Interviewer: The target is ribosome-binding factor A from Similichlamydia: MRRRKARLDSLLREVIGEVIRDRVADPRVSSFLTITEVDVSPDLRRARVGVSILGSQEEREVTLRTLQNMSKFVGTEAARLVTLRYFPSLQFFSDRRIEEAARLEELLRQANYTG

The starting binder is a nanobody of 123 residues: QVQLVETGGGLVQAGGSLRLSCVASGGSFRLYDMGWFRQAPGKERDFVAGIKWKNGKTYYQDSVKGRFTISRDNAKNTVYLQMNSLKPEDTAVYYCKATVLRPDRPGRGENVWGRGTLVTVSS

This is the structural model for those sequences.
Amino acid sequence: MRRRKARLDSLLREVIGEVIRDRVADPRVSSFLTITEVDVSPDLRRARVGVSILGSQEEREVTLRTLQNMSKFVGTEAARLVTLRYFPSLQFFSDRRIEEAARLEELLRQANYTG
Amino acid sequence: QVQLVETGGGLVQAGGSLRLSCVASGGSFRLYDMGWFRQAPGKERDFVAGIKWKNGKTYYQDSVKGRFTISRDNAKNTVYLQMNSLKPEDTAVYYCKATVLRPDRPGRGENVWGRGTLVTVSS
């Protein structure tokens, strides 16, 4: 069960990423994003999709909102690339952990340098 | 009908430099953004650097910041990627991507990819 979920999460991450890179061309969606994780619910009906978006807070918010508004389109396109009987509905969220880790690292470097 | 043509790939020693170019042409279109992705063997195609056409703002993956510089020539619909201090892990096929708006498809852009250019960095 854990092995099956991990394979499904990984498969959907690759496929959703491909769809967003290749088939989403809305100018409000930044091309400069990464799908960082997918977490499919235990009942396989929903998936949370983590997105790391490069840009200002406004650019990130607009991208995320636009992706959510077109989540059915993304799901339909992704479903064509897999053999699932049905595709989970997608809920996008902003993953800022990469940015937070980089900022913390810089602050620690500055503290050591001044010390 | 819009096409992207990359040039500038090749073999280079570690620590060396290469400059990639990508020209967008074909029909009537407006650029929203252009950028570079790369794909190493056995890996997914990953973002490298990009530029927003409206305001010229640039964006870089963390692993290339300080080494790579993206720039553009608006008049020629061209982007450049100056790659300095190259490392073996930069070895990949580099793809140019553009998001364009065509006059006959309001409200939705079109993604266009180049064929890719191979960059090999030897030690």
């Amino acid at each position: 069960m854990r092995r099956r979920k991990a394979r499904l999460d990984s498969l959907l991450r690759e496929v959703i990423g491909e769809v967003i890179r290749d088939r989403v061309a809305d100018p409000r969606v930044s091309s400069f994003l990464t799908i960082t994780e997918v977490d499919v619910s235990p009942d396989l009906r929903r998936a949370r999709v983590g997105v790391s978006i490069l840009g200002s807070q406004e650019e990130r918010e607009v991208t995320l909102r636009t992706l959510q508004n077109m989540s059915k389109f993304v799901g339909t396109e992704a479903a064509r690339l897999v053999t699932l009987r049905y595709f989970p509905s997608l809920q996008f969220f902003s993953d800022r952990r990469i940015e937070e880790a980089a900022r913390l690292e810089e602050l620690l470097r500055q503290a050591n340098y001044t010390g | 009908q819009v096409q992207l043509v990359e040039t500038g790939g090749g073999l280079v020693q570690a620590g060396g430099s290469l400059r990639l170019s990508c020209v967008a042409s074909g029909g009537s279109f407006r650029l929203y953004d252009m950028g570079w992705f790369r794909q190493a063997p056995g890996k997914e195609r990953d973002f490298v650097a990009g530029i927003k056409w409206k305001n010229g703002k640039t964006y870089y993956q963390d692993s290339v910041k300080g080494r790579f510089t993206i720039s553009r020539d608006n008049a020629k619909n061209t982007v450049y990627l100056q790659m300095n201090s190259l490392k073996p892990e930069d070895t990949a096929v580099y793809y140019c991507k553009a998001t364009v708006l065509r006059p006959d498809r309001p409200g939705r852009g079109e993604n266009v990819w180049g064929r890719g250019t191979l960059v090999t960095v030897s030690s």

Where is the site?

Designer: It takes in target loop residues V24 to P27, S31, F32 and L54 to S56, strand residues L33 and T34, and helical residues R13, E14, R21 to R23, E59, I98 and A102. Numbering is sequential along each chain, with no antibody scheme. All the structures and binding outcomes here are computed, not measured.

Interviewer: If the first round puts Y59N in the binder, what do you anticipate?

Designer: A predicted decline, so the starting design remains the incumbent. This CDR2 edit trades an aromatic ring for a short amide. Neither design can be placed reliably on the target, so contacts can't explain the difference.

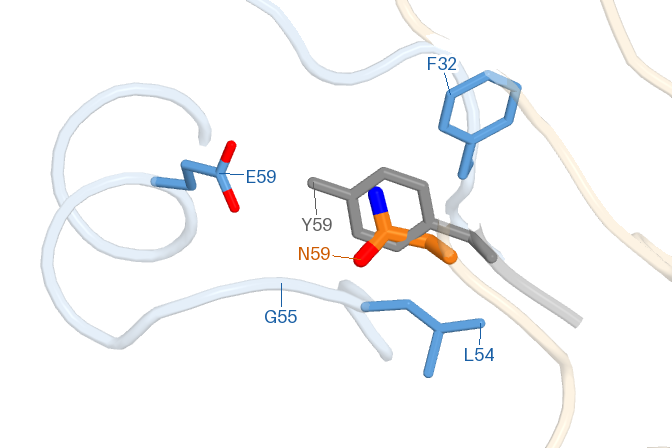
Binder edit Y59N beside target F32, L54, G55 and E59, with the old side chain gray, the new one orange and target residues blue. These views use one predicted model apiece and draw its polar contacts as dashes; the discussion ignores those that don't recur across predictions.

Interviewer: Does V100I strengthen binding?

Designer: Yes, in the prediction, and it carries forward. Isoleucine adds a carbon to this CDR3 side chain but makes no consistent contact with the target. Any benefit may be indirect, perhaps through the loop's shape.

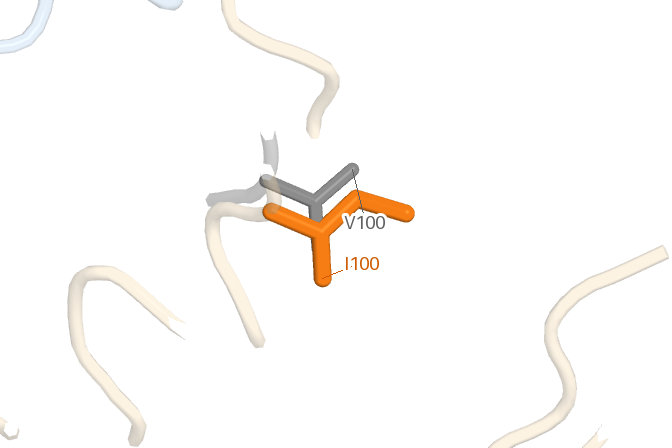
Binder edit V100I, with no target residue near enough to draw.

Interviewer: What about G50I? Worth it?

Designer: Probably not; binding is predicted to fall sharply. G50, in CDR2, just grazes target F32, and with isoleucine the binder has no dependable placement. I infer that a branched side chain doesn't fit where glycine has only a hydrogen.

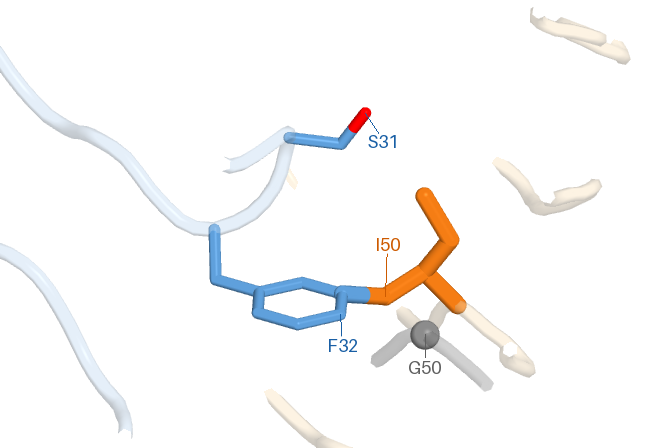
Binder edit G50I beside target S31 and F32.

Interviewer: Estimate whether Y32N with L101V improves, impairs or maintains binding.

Designer: It likely improves it greatly, and both edits join the incumbent. In CDR1, N32 keeps the tyrosine's packing against target P27 and its hydrogen bond to that residue's backbone. In CDR3, V101 rests against the same proline, which leucine only brushes. Smaller side chains may let the target loop settle closer, but this round can't divide the credit.

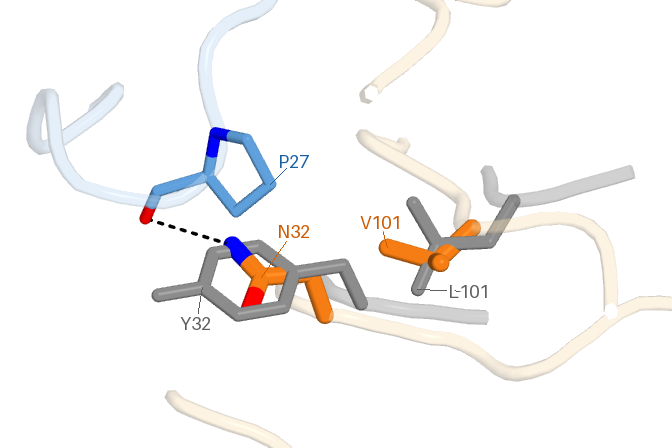
Binder edits Y32N and L101V beside target P27.

Interviewer: I'm curious whether Y59W leaves the target bound more firmly than the incumbent does.

Designer: No, far less firmly, by prediction. In the incumbent, Y59 lies against target F32, L54 and G55 and hydrogen-bonds to target E59. With tryptophan, the pose becomes uncertain. Its larger ring system lacks the hydroxyl, so tyrosine's shape and polar tip may both matter.

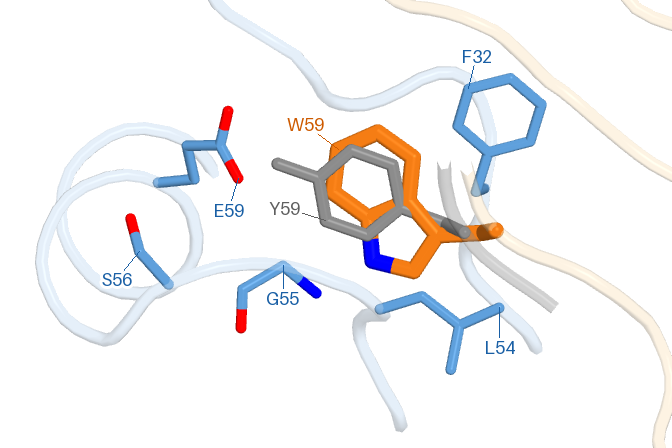
Binder edit Y59W among target F32, L54, G55, S56 and E59.

Interviewer: What outcome would you anticipate from N111D?

Designer: A steep decline in computed binding. N111, in CDR3, hydrogen-bonds to the backbone of target R21 and V24 and sits against A25. The aspartate variant finds no convincing pose. Asparagine can donate hydrogen bonds to backbone carbonyls, whereas charged aspartate cannot and may repel them.

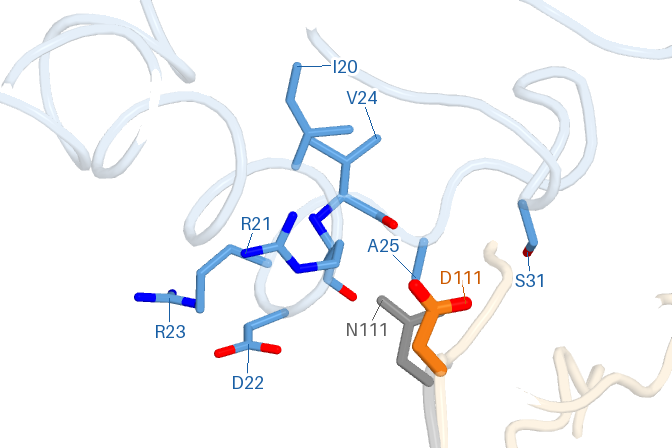
Binder edit N111D, overlaid on the earlier design's pose, near target R21, D22, V24 and A25.

Interviewer: Does T99L strengthen the binder's hold?

Designer: Yes, modelled binding is stronger, and the edit stays. T99, in CDR3, hydrogen-bonds to target S31, while leucine instead packs against target A25. Elsewhere, binder N32 loses its hydrogen bond and packing with target P27, and binder K97 loses its bond to the backbone of target R21. A nonpolar fit against alanine seems to outweigh those losses.

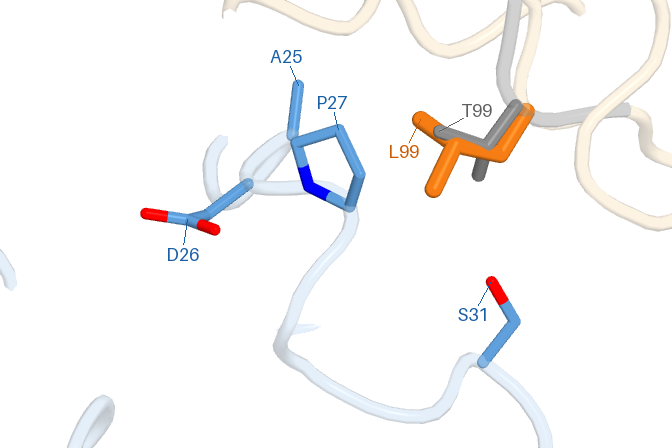
Binder edit T99L beside target A25, D26, P27 and S31.

Interviewer: Is L99W together with G109K worth it?

Designer: Probably not; a large loss is predicted. In the incumbent's CDR3, L99 packs against target A25 and G109 forms a backbone-to-backbone hydrogen bond with it. The variant can't be positioned with confidence. Two bulky replacements could crowd that target loop, though either might do the damage alone.

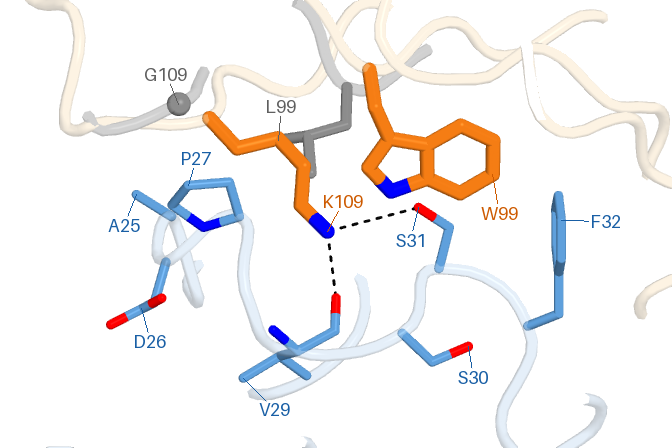
Binder edits L99W and G109K near target A25, D26, P27, S31 and F32.

Interviewer: What's your estimate for G50L: improves, impairs or maintains?

Designer: It likely impairs binding severely. Glycine's faint contact with target F32 again gives way to an unresolved pose. Leucine branches farther from the backbone than isoleucine yet also fares badly, which suggests the trouble is bulk itself.

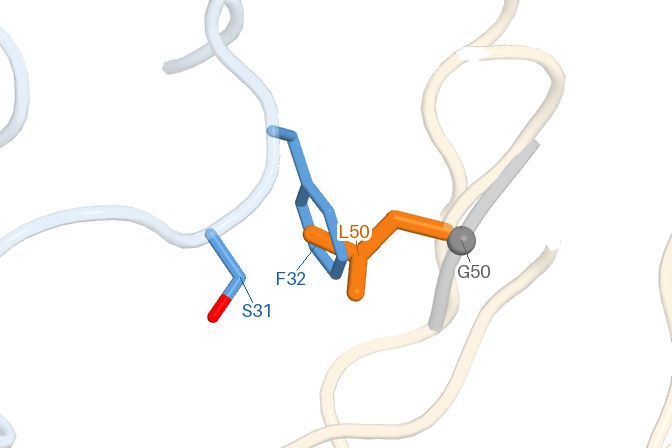
Binder edit G50L, overlaid on the earlier design's pose, beside target S31 and F32.

Interviewer: Would D33N with G109S leave the target more firmly bound?

Designer: No, the expected hold is much weaker. D33, in CDR1, hydrogen-bonds to target S31 and leans on F32; asparagine keeps only the packing. Binder S109 touches target A25 but lacks glycine's backbone bond to it. Either missing bond could matter. The decline comes despite new contacts: binder K52 forms a salt bridge with target E59, binder K97 bonds to target R21's backbone, and binder L99 reaches target P27.

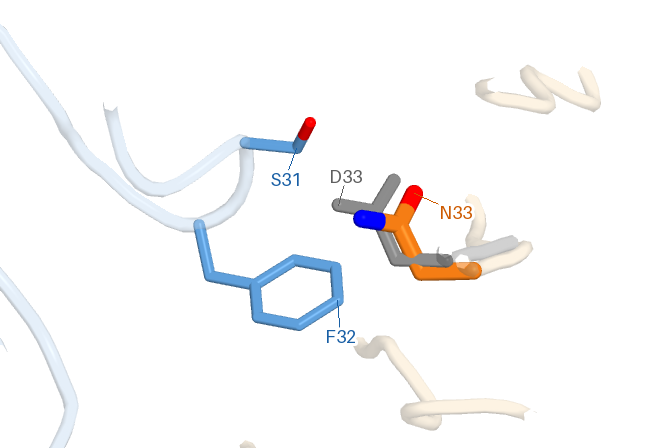
Binder edit D33N beside target S31 and F32.

Interviewer: If you combined D33S and Y59M, what would you expect?

Designer: A large predicted decline. Binder S33 retains the contacts with target S31 and F32, and binder K97 regains its bond to target R21. Methionine still meets target F32 and L54, but lacks tyrosine's packing on G55 and hydrogen bond to E59. That makes the missing ring and hydroxyl plausible causes, though removing the aspartate's charge may also contribute.

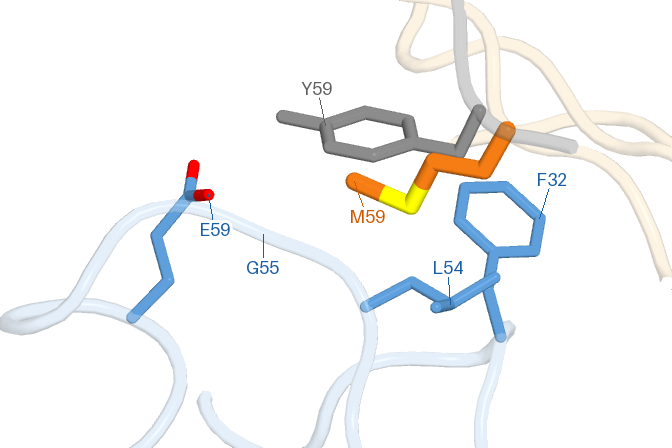
Binder edit Y59M beside target F32, L54, G55 and E59.

Interviewer: Do S28T and N32Y together strengthen binding?

Designer: No, predicted binding stays about the same, and the incumbent stands. At binder position 28, in CDR1, neither residue holds a contact with the target. Binder Y32 packs against target P27, which asparagine now only skims. Binder D33 adds packing and a backbone hydrogen bond with target S31, and binder K52 bonds to target S30. These extra contacts bring no evident gain.

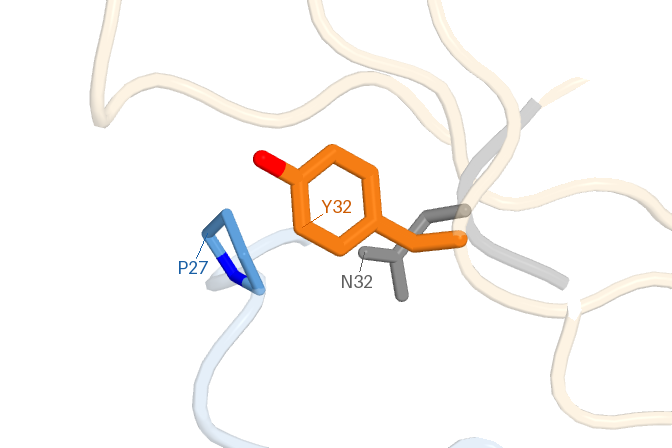
Binder edit N32Y beside target P27.

Interviewer: How about N32I with D33T? Worth making?

Designer: Probably not; binding is predicted to fall. Binder I32 loses even the light touch on target P27, while T33 keeps the bond to target S31 and packs against both S31 and F32. Binder K52 trades packing on target F32 for a salt bridge with E59, and target R21 gains a bond from binder K97 but loses one from binder R45. With so much shifting, no single cause stands out.

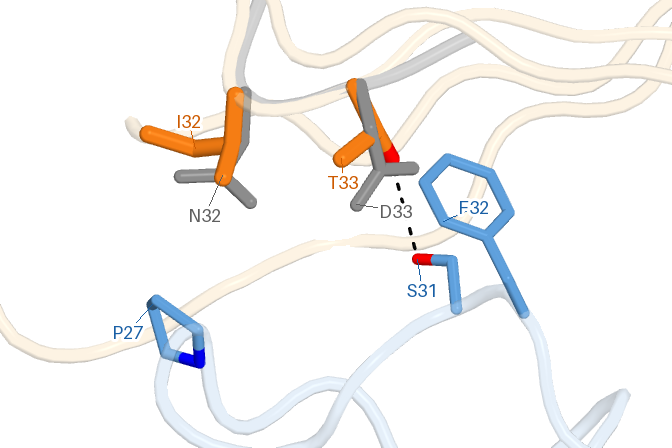
Binder edits N32I and D33T near target P27, S31 and F32.

Interviewer: Would you estimate that R108L improves, impairs or maintains binding?

Designer: It likely maintains it, and the edit isn't kept. R108, in CDR3, only brushes target A25 and P27. Leucine has no lasting contact, although binder K97 again bonds to target R21. The arginine's charge appears to contribute little.

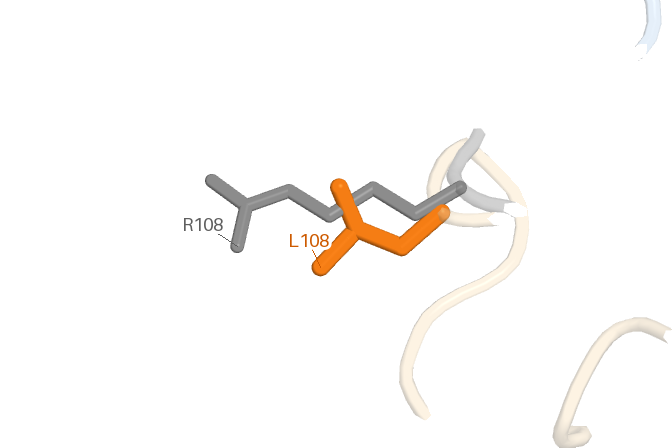
Binder edit R108L, with no target residue close enough to show.

Interviewer: I wonder whether D33Y with R108N holds the target more firmly.

Designer: No, much less firmly in the prediction. Binder Y33 still bonds to target S31 and packs against S31 and F32, while N108 gives up arginine's glancing contacts. Binder K57 gains a salt bridge with target E59, and binder K97 its bond to target R21, so the contacts don't explain the drop. Since position 108 tolerates leucine, I suspect the loss of the small, charged D33, but that edit isn't isolated.

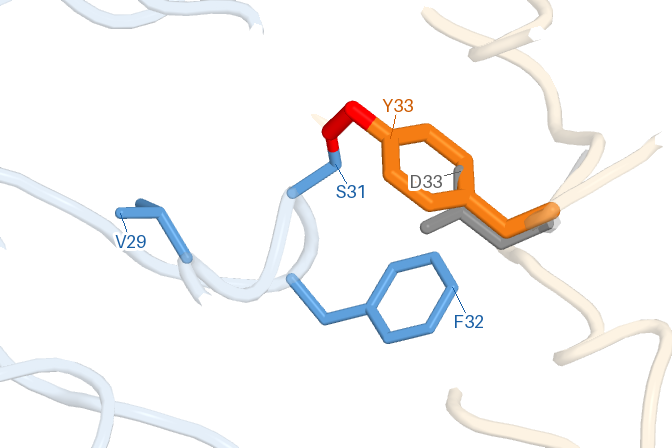
Binder edit D33Y beside target V29, S31 and F32.

Interviewer: What do you anticipate for G109T?

Designer: A large decline in modelled binding. Threonine still hydrogen-bonds to target A25's backbone and adds packing on P27, and binder K97 bonds to target R21. However, glycine's backbone-to-backbone pairing is no longer seen, and binder N111 stops packing against target A25. Glycine may permit a close approach that side chains disturb, which also fits the rounds containing lysine and serine here.

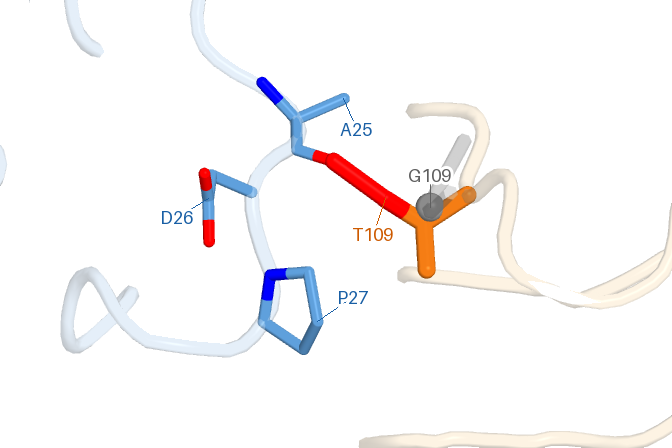
Binder edit G109T beside target A25, D26 and P27.

Interviewer: Does S28T with V101L strengthen binding?

Designer: Yes, a gain is predicted, and both edits are kept. Binder T28, like serine, has no persistent target contact, and position 101 only grazes target P27 with either side chain. Elsewhere, binder K57 gains a salt bridge with target E59. That may help, but the local contacts don't explain the gain, and neither edit can claim it alone.

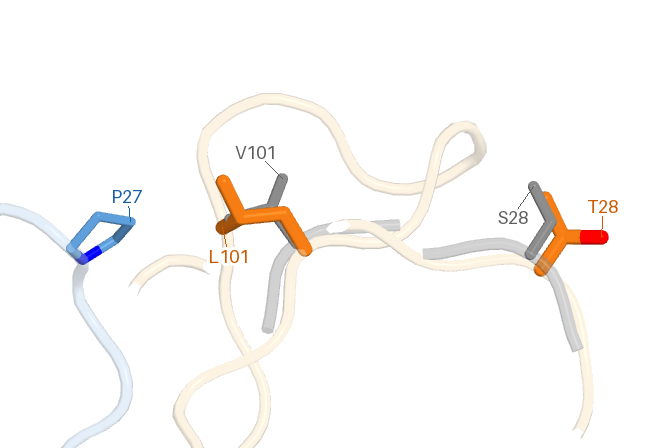
Binder edits S28T and V101L, with target P27.

Interviewer: Which design comes out best overall?

Designer: That one, with predicted binding far better than the start's and a confidently modelled interface. It carries S28T, Y32N, T99L and V100I, with position 101 back to leucine: QVQLVETGGGLVQAGGSLRLSCVASGGTFRLNDMGWFRQAPGKERDFVAGIKWKNGKTYYQDSVKGRFTISRDNAKNTVYLQMNSLKPEDTAVYYCKALILRPDRPGRGENVWGRGTLVTVSS

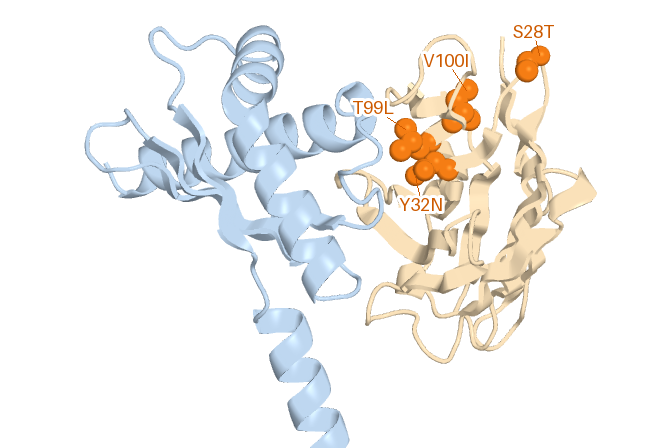
The whole final complex, with the target pale blue, the binder pale orange and side chains that differ from the start as orange spheres.

Interviewer: So what does this target want from a binder?

Designer: Around target F32, the predictions favor packing from binder D33, F47, K52 and Y59. Tyrosine suits position 59, where it also covers target L54 and G55 and bonds to E59, the salt-bridge partner of binder K57. They favor glycine at 50, and aspartate at 33 bonding to target S31, although every replacement of that aspartate comes with a second edit.

Around target A25, they favor nonpolar leucine at binder position 99, glycine at 109 for backbone pairing, and asparagine at 111 to bond with the backbone of target R21, D22 and V24. The framework contributes too, though no edit tests it: binder F37 and W113 pack against target R21, W113 bonds to target D22, and binder E44 forms a salt bridge with target R13.

The predictions argue against bulk at binder positions 50 and 109, a negative charge at 111, and replacing Y59, even with tryptophan. They also give no reason to chase extra contacts at the expense of that fit around target F32 and A25.